# Reshaping a nanobody interface on a PqqD family protein

The target was a PqqD family protein from Deinococcus, or possibly one domain of it. Its binding site ran along strand residues, with loops on either side and helices next door.

Target sequence: MNQKYEVNPDVLVTDLDDELALLDPHTSRMYTLNAVGRAIWQALRVGGKREDQLVQVVTQEFDVAASQAQADIRTLLGDLDREGLVRRV

Starting nanobody: QVQLVESGGGSVQAGGSLRLSCVASGDTFSIYAMGWFRQAPGKEREGVAALSTRSGTAYYADSVKGRFTVSLDNAKNTVYLQMNSLKPEDTALYYCAAKGSGFLVRLFDDSYDYWGQGTQVTVSA

Folding the sequences together gives this model.
Amino acid sequence: MNQKYEVNPDVLVTDLDDELALLDPHTSRMYTLNAVGRAIWQALRVGGKREDQLVQVVTQEFDVAASQAQADIRTLLGDLDREGLVRRV
Amino acid sequence: QVQLVESGGGSVQAGGSLRLSCVASGDTFSIYAMGWFRQAPGKEREGVAALSTRSGTAYYADSVKGRFTVSLDNAKNTVYLQMNSLKPEDTALYYCAAKGSGFLVRLFDDSYDYWGQGTQVTVSA
Repeated sequence: MNQKYEVNPDVLVTDLDDELALLDPHTSRMYTLNAVGRAIWQALRVGGKREDQLVQVVTQEFDVAASQAQADIRTLLGDLDREGLVRRV
Repeated sequence: QVQLVESGGGSVQAGGSLRLSCVASGDTFSIYAMGWFRQAPGKEREGVAALSTRSGTAYYADSVKGRFTVSLDNAKNTVYLQMNSLKPEDTALYYCAAKGSGFLVRLFDDSYDYWGQGTQVTVSA
């Protein structure tokens, strides 16, 4: 059974070309997500997603092997969860 | 596998200007964010300015908005910090930093992967 994640709805988002700027209003911390991270965030924004669903999103949009996409997504979700930018559901 | 070298520091009177340079070398193609940090004696290192290398979008700490400008010369792999209207409280060791791993950057935090040695800026009253 795979864990699902969804974005923290309190995070303020500015869409900047091939990246996102994020602001957590509770901590006042600012972040950027690069092009791959932006695609993952946008997918999570639609609704809760598992890692395998996000792998499909990344491999359809970017020229990357599925195994590499899975490793990158796992790392990114860990970072986002640690920062409170996503929630486990 | 990325080396960062700062230059352009020095001494200047209040109200003056300096331009810092940071040259990146090595495996620079993966760098997607660069930033300037500073550390005054007895204080913690703080973020000053940051720049996306993809979009060129720049971000500034409130204390330097309108006075400092960050820019990128992609052909030279060099980021600049133009510092105008300098104040004594801008006195610090200034560091260049770069992010090349992962997909998320906390802009004004020590989460960057690569750091330069620093260049001293001293602003006298």

Numbering runs sequentially along each chain, without an antibody scheme. All structures here were modeled, so every effect on binding is a prediction rather than a measurement.

The nanobody's CDR3 paired its backbone with target M30, T32 and N34, while its L104 lay against a largely hydrophobic patch of target Y31, L33, D79, L80 and L85. CDR2 gathered around target E19. Each variant was built from and compared with the template, the best design so far.

## F103P

For this binder, F103P was predicted to hinder binding. The phenylalanine had rested against target N34, V36, D72 and L76, with a backbone hydrogen bond to N34. The variant had no reliable pose, so losing that broad aromatic surface is only a possible explanation.

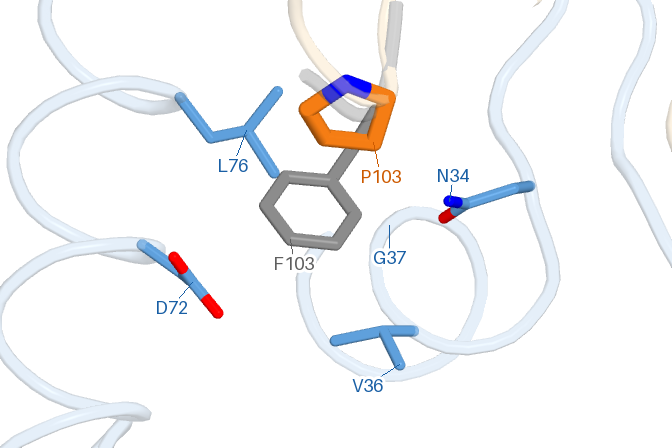
F103P near target N34, V36, D72 and L76, with the old side chain gray, the new one orange and target residues blue. In every panel, a dashed line is a polar contact in that particular model; the text counts only contacts that most of the models share.

## S52D and F103Q

Swapping in S52D and F103Q brought a large predicted impairment and an uncertain pose. Binder S52 had hydrogen-bonded to target E19, which an aspartate might repel. Glutamine also put a polar group where the phenylalanine had met target V36 and L76. Either swap could have been responsible.

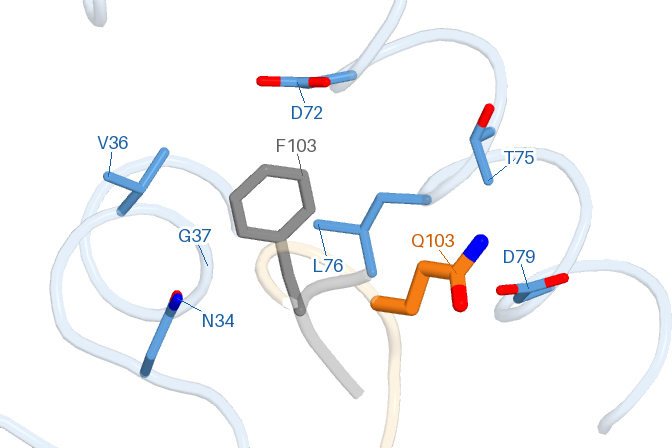
F103Q among target N34, V36, D72, L76 and D79.

## L107M

After L107M, predicted affinity fell far below the template's. The leucine had nestled against target M30, Y31 and T32, its backbone bonded to M30. Methionine is also hydrophobic, but longer and unbranched. Shape may matter here, though the model could not place this variant with confidence.

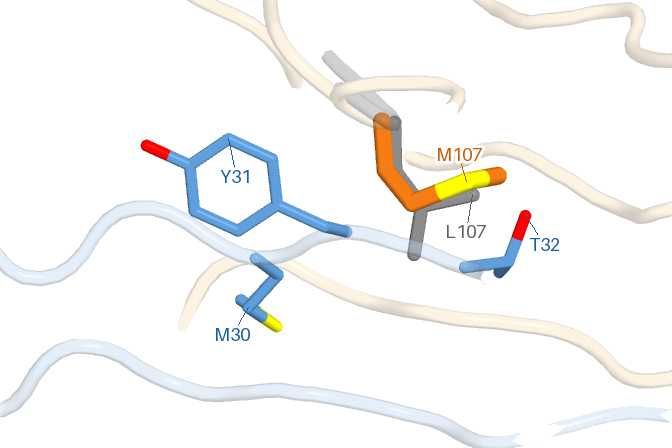
L107M beside target M30, Y31 and T32.

## V105T and R106P

Together, V105T and R106P weakened the modeled interaction. Binder V105 had shared a backbone hydrogen bond with target T32, and R106 had formed a salt bridge with target E83. Proline removes that charge and could distort the neighboring backbone pairing, but no dependable pose emerged, and the swaps' effects could not be separated.

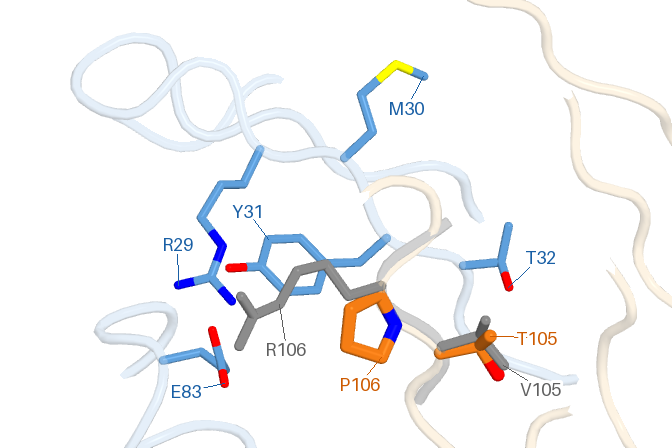
V105T and R106P with target R29, M30, Y31, T32 and E83.

## R106Y

R106Y was predicted to hinder binding severely. The arginine had leaned on target R29 and Y31 and paired with E83. Tyrosine would relieve the like-charge encounter with R29 but forfeit the salt bridge, perhaps a poor trade. The variant's own pose was uncertain.

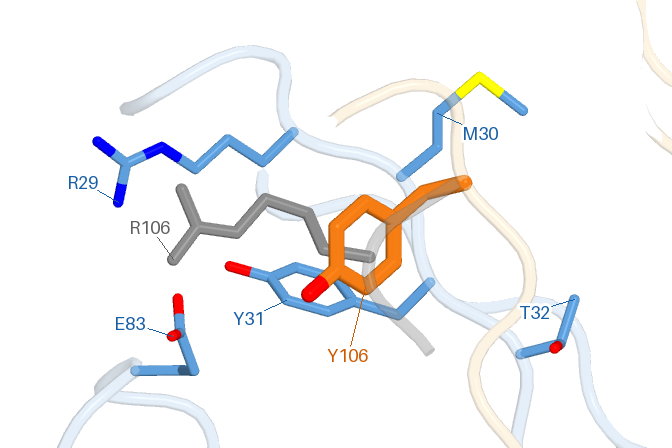
R106Y laid onto the earlier design's pose, near target R29, Y31 and E83.

## S101N

The swap S101N had no net effect on predicted binding. Neither serine nor asparagine made lasting contact with the target from this CDR3 position. The starting design remained the template.

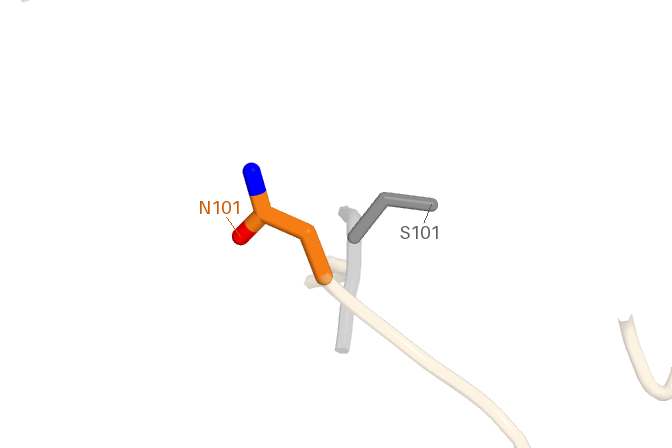
S101N, with no target residue close enough to be drawn.

## S52V and F103P

With S52V and F103P, the binder gained predicted affinity. Valine traded the serine's hydrogen bond to target E19 for packing against E19 and T32. Proline kept the backbone bond to target N34 and contact with L76, but gave up V36 and D72. Binder Y32 also gained a hydrogen bond to target T32.

Since F103P alone had lost ground, valine evidently helped in the proline's company, perhaps through a snugger CDR2 fit. Whether valine needed the proline was untested. Both swaps entered the template.

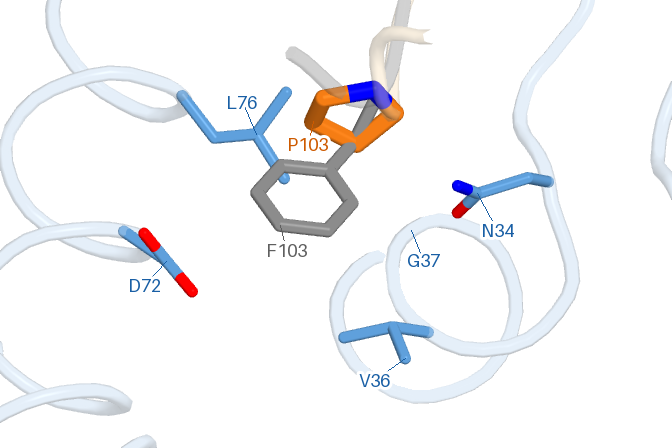
F103P with target N34, V36, G37, D72 and L76.

## S55T

S55T left the predicted interaction about as strong as before. Threonine kept the serine's hydrogen bond to target E19 and added some packing there, while binder G102 picked up a backbone bond to target N34. The additions brought no clear benefit, and serine stayed.

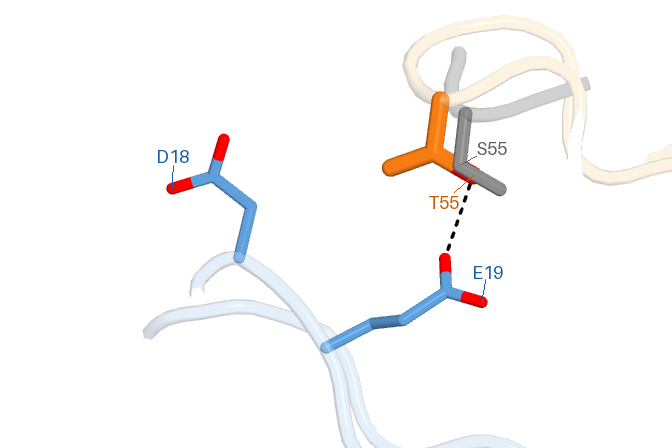
S55T next to target D18 and E19.

## R106Y on the updated template

For this binder, R106Y hindered predicted binding. This time the pose was interpretable: tyrosine still lay against target R29 and Y31, but the salt bridge to E83 was gone. That charge pair seems to have been worth more than relief from the nearby positive R29.

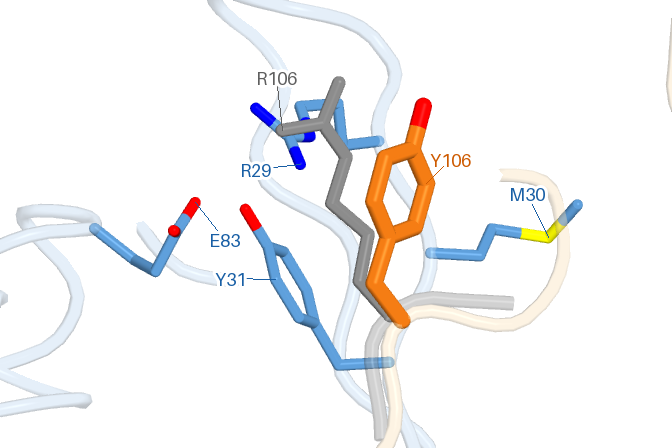
R106Y facing target R29, M30, Y31 and E83.

## Y32R

Changing the binder by Y32R made no net difference to modeled binding. This CDR1 tyrosine had hydrogen-bonded to target T32 and touched N34. Arginine kept the N34 contact and formed a salt bridge with target E19, which binder R54 now touched too.

However, binder V52 and S55 lost their hold on E19, and binder Y59 left target A21. Gains and losses apparently canceled, and the template kept its tyrosine.

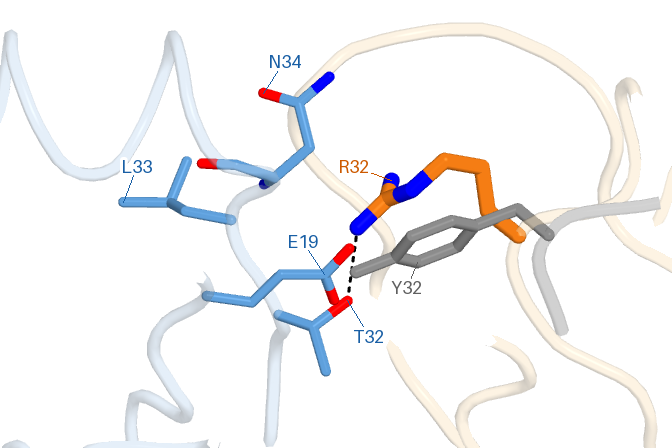
Y32R amid target E19, T32, L33 and N34.

## Y32F

After Y32F, the binder's expected affinity dropped below the template's. Without the hydroxyl, the hydrogen bond to target T32 vanished, and the ring left N34 and only grazed T32. Binder R54 gained contact with target D18, evidently too little to compensate. Given arginine's result, this position seems to need a polar group that reaches the target.

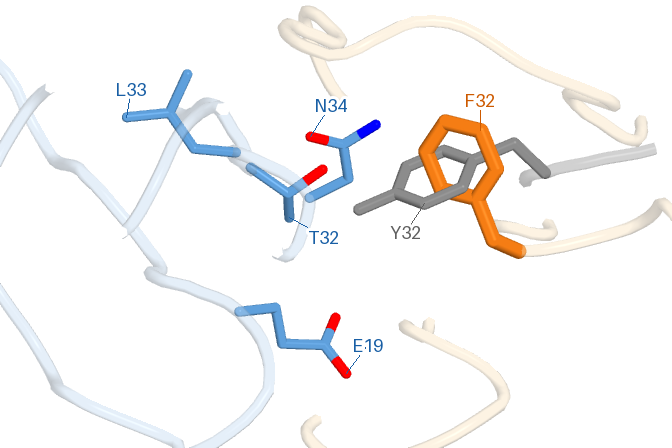
Y32F near target E19, T32, L33 and N34.

## Y59H

Y59H weakened the predicted interaction. The tyrosine had spanned target A21, M30 and T32, whereas histidine reached only M30. Binder L107 also lost contact with target Y31. The smaller, more polar ring probably covered this strand surface less well.

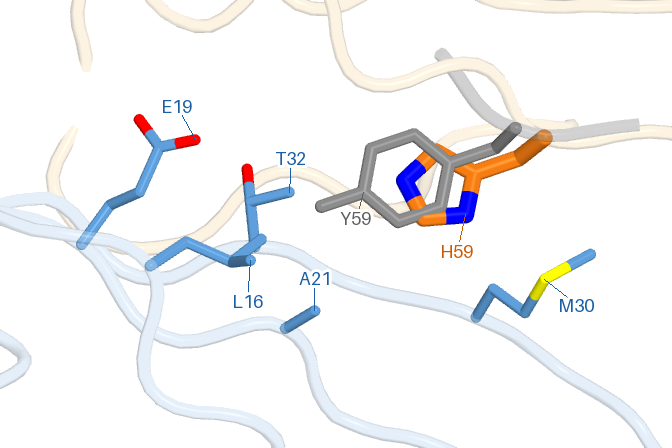
Y59H with target L16, E19, A21, M30 and T32.

## G102S

G102S was predicted to help binding greatly. The glycine had only brushed target N34, while serine made a backbone hydrogen bond to it. Serine is less flexible and may have steadied the loop in a binding shape. A similar bond had appeared with S55T without benefit, so the bond alone does not explain the size of the gain. G102S joined the template.

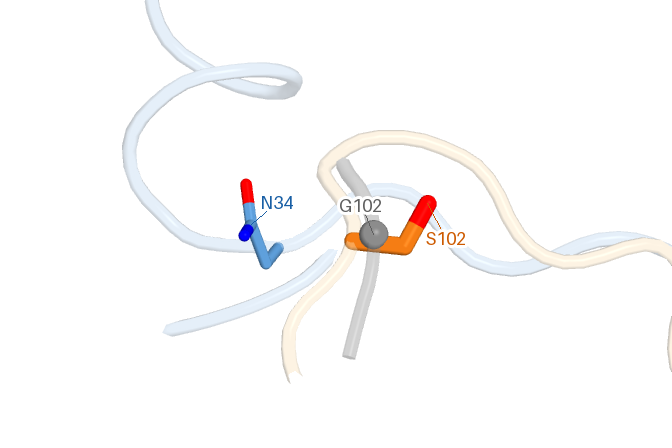
G102S beside target N34.

## V105Y

Introducing V105Y caused a large impairment in modeled binding. Both residues made the same backbone hydrogen bond with target T32, so the contacts do not explain the loss. The bulky ring may have suited the loop less well than compact valine, which favors an extended backbone.

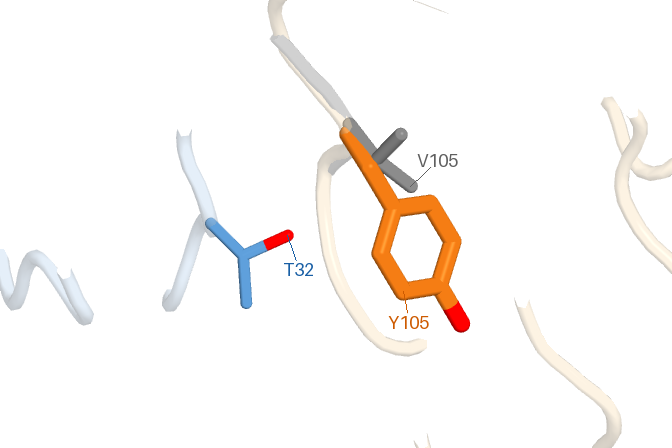
V105Y next to target T32.

## S55Y and P103S

With S55Y and P103S, predicted affinity ended far below the template's. Serine at binder position 103 preserved the proline's contacts with target N34 and L76. The new tyrosine lay against target D17 and E19, hydrogen-bonding to D18 instead of E19.

Binder V52 and Y59 also lost interactions with E19, while binder Y32 gained a bond to it and left N34. Crowding around E19 or a looser CDR3 could each account for the decline.

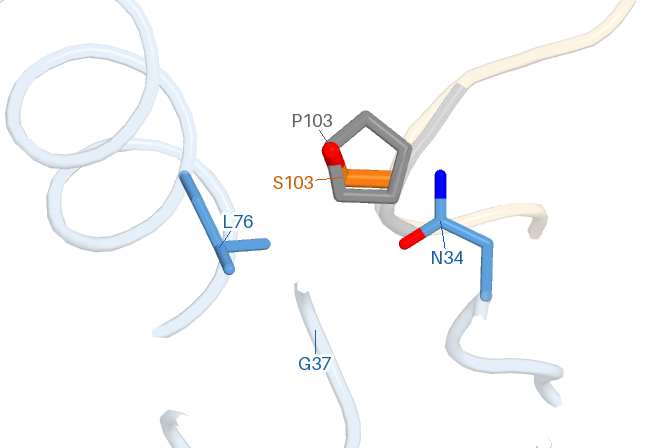
P103S with target N34, G37 and L76.

## T57N

T57N strengthened the predicted interaction. Threonine had touched only target L16. Asparagine kept that contact and reached E19, packing against it and forming a hydrogen bond, a natural role for an amide beside a carboxylate.

Binder Y59 also gained contact with L16. These additions apparently outweighed the loss of binder Y32's packing on target T32 and of a salt bridge between binder R54 and target D18. T57N was carried into the template.

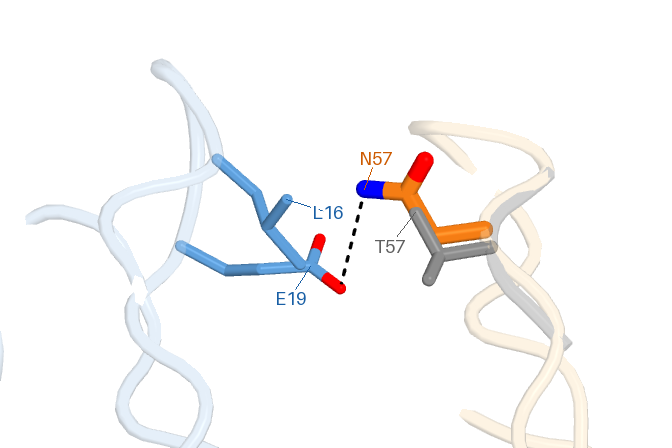
T57N alongside target L16 and E19.

## V52D

V52D was predicted to hinder binding severely, and left no trustworthy pose. The valine had sat against target E19, so aspartate probably brought like charges together. This echoed the earlier S52D variant, now without a second swap to share the blame.

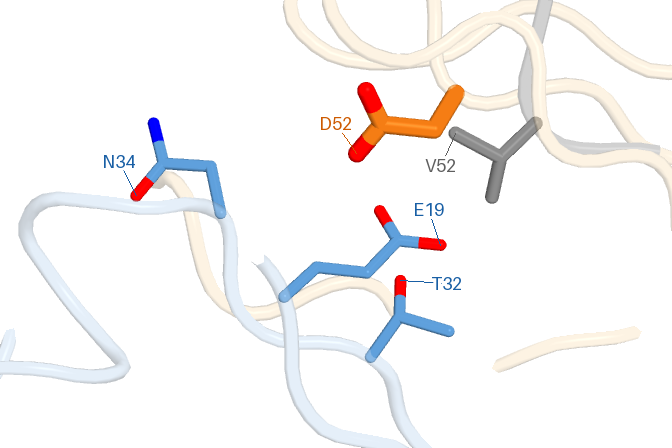
V52D near target E19, T32 and N34.

## A58T and S101N

The pair A58T and S101N produced no net change in predicted binding. Binder position 58 had no lasting target contact with either side chain, and the new asparagine only skimmed target N34. Neither swap was kept.

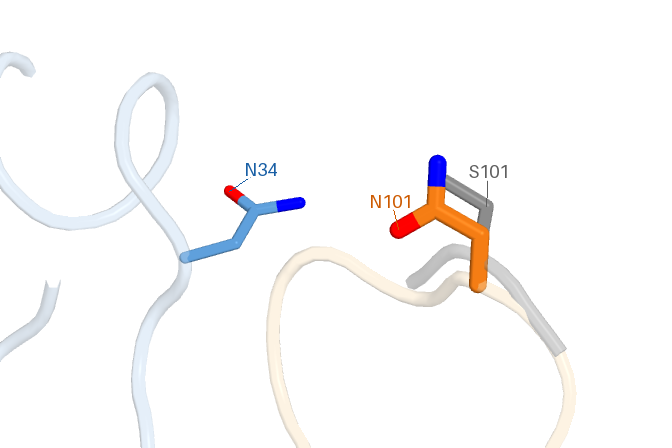
S101N near target N34.

## The final design

The best design carried S52V, T57N, G102S and F103P. It was predicted to bind far better than the starting nanobody, with a confidently modeled interface.

Final sequence: QVQLVESGGGSVQAGGSLRLSCVASGDTFSIYAMGWFRQAPGKEREGVAALVTRSGNAYYADSVKGRFTVSLDNAKNTVYLQMNSLKPEDTALYYCAAKGSSPLVRLFDDSYDYWGQGTQVTVSA

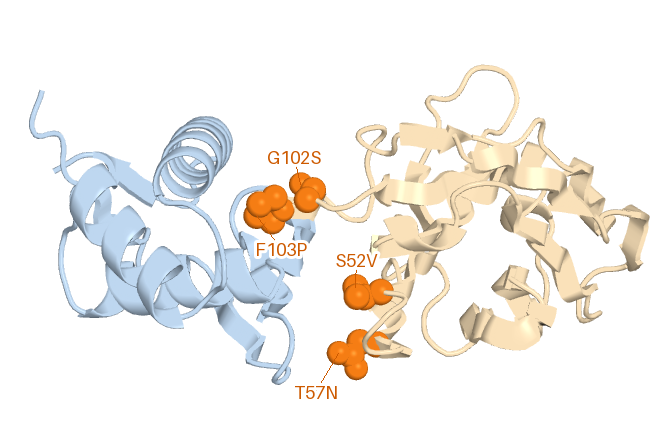
The whole final complex, with the target pale blue, the binder pale orange and side chains that differ from the start shown as orange spheres.

## What this target wants from a binder

The predictions favor a CDR3 that pairs its backbone with target M30, T32 and N34. On the binder, that meant serine at 102, compact valine at 105 and leucine at 107, with a positive arginine at 106 to meet target E83. Proline at 103 worked alongside valine at 52, but not in the starting design. Binder L104 covered the hydrophobic patch and F108 touched target M30, though neither was varied.

Around target E19, the models favor neutral partners: valine packing from binder position 52, a small hydroxyl at 55 and an amide at 57. They also favor tyrosine at 59 to span target L16, A21, M30 and T32, and a side chain at binder position 32 that can make a polar contact. Binder positions 58 and 101 appeared to matter little.

The predictions argue against a negative charge at binder position 52, a bulky ring at 105, methionine at 107, a smaller ring at 59, phenylalanine at 32 and any swap at 106 that gives up the salt bridge.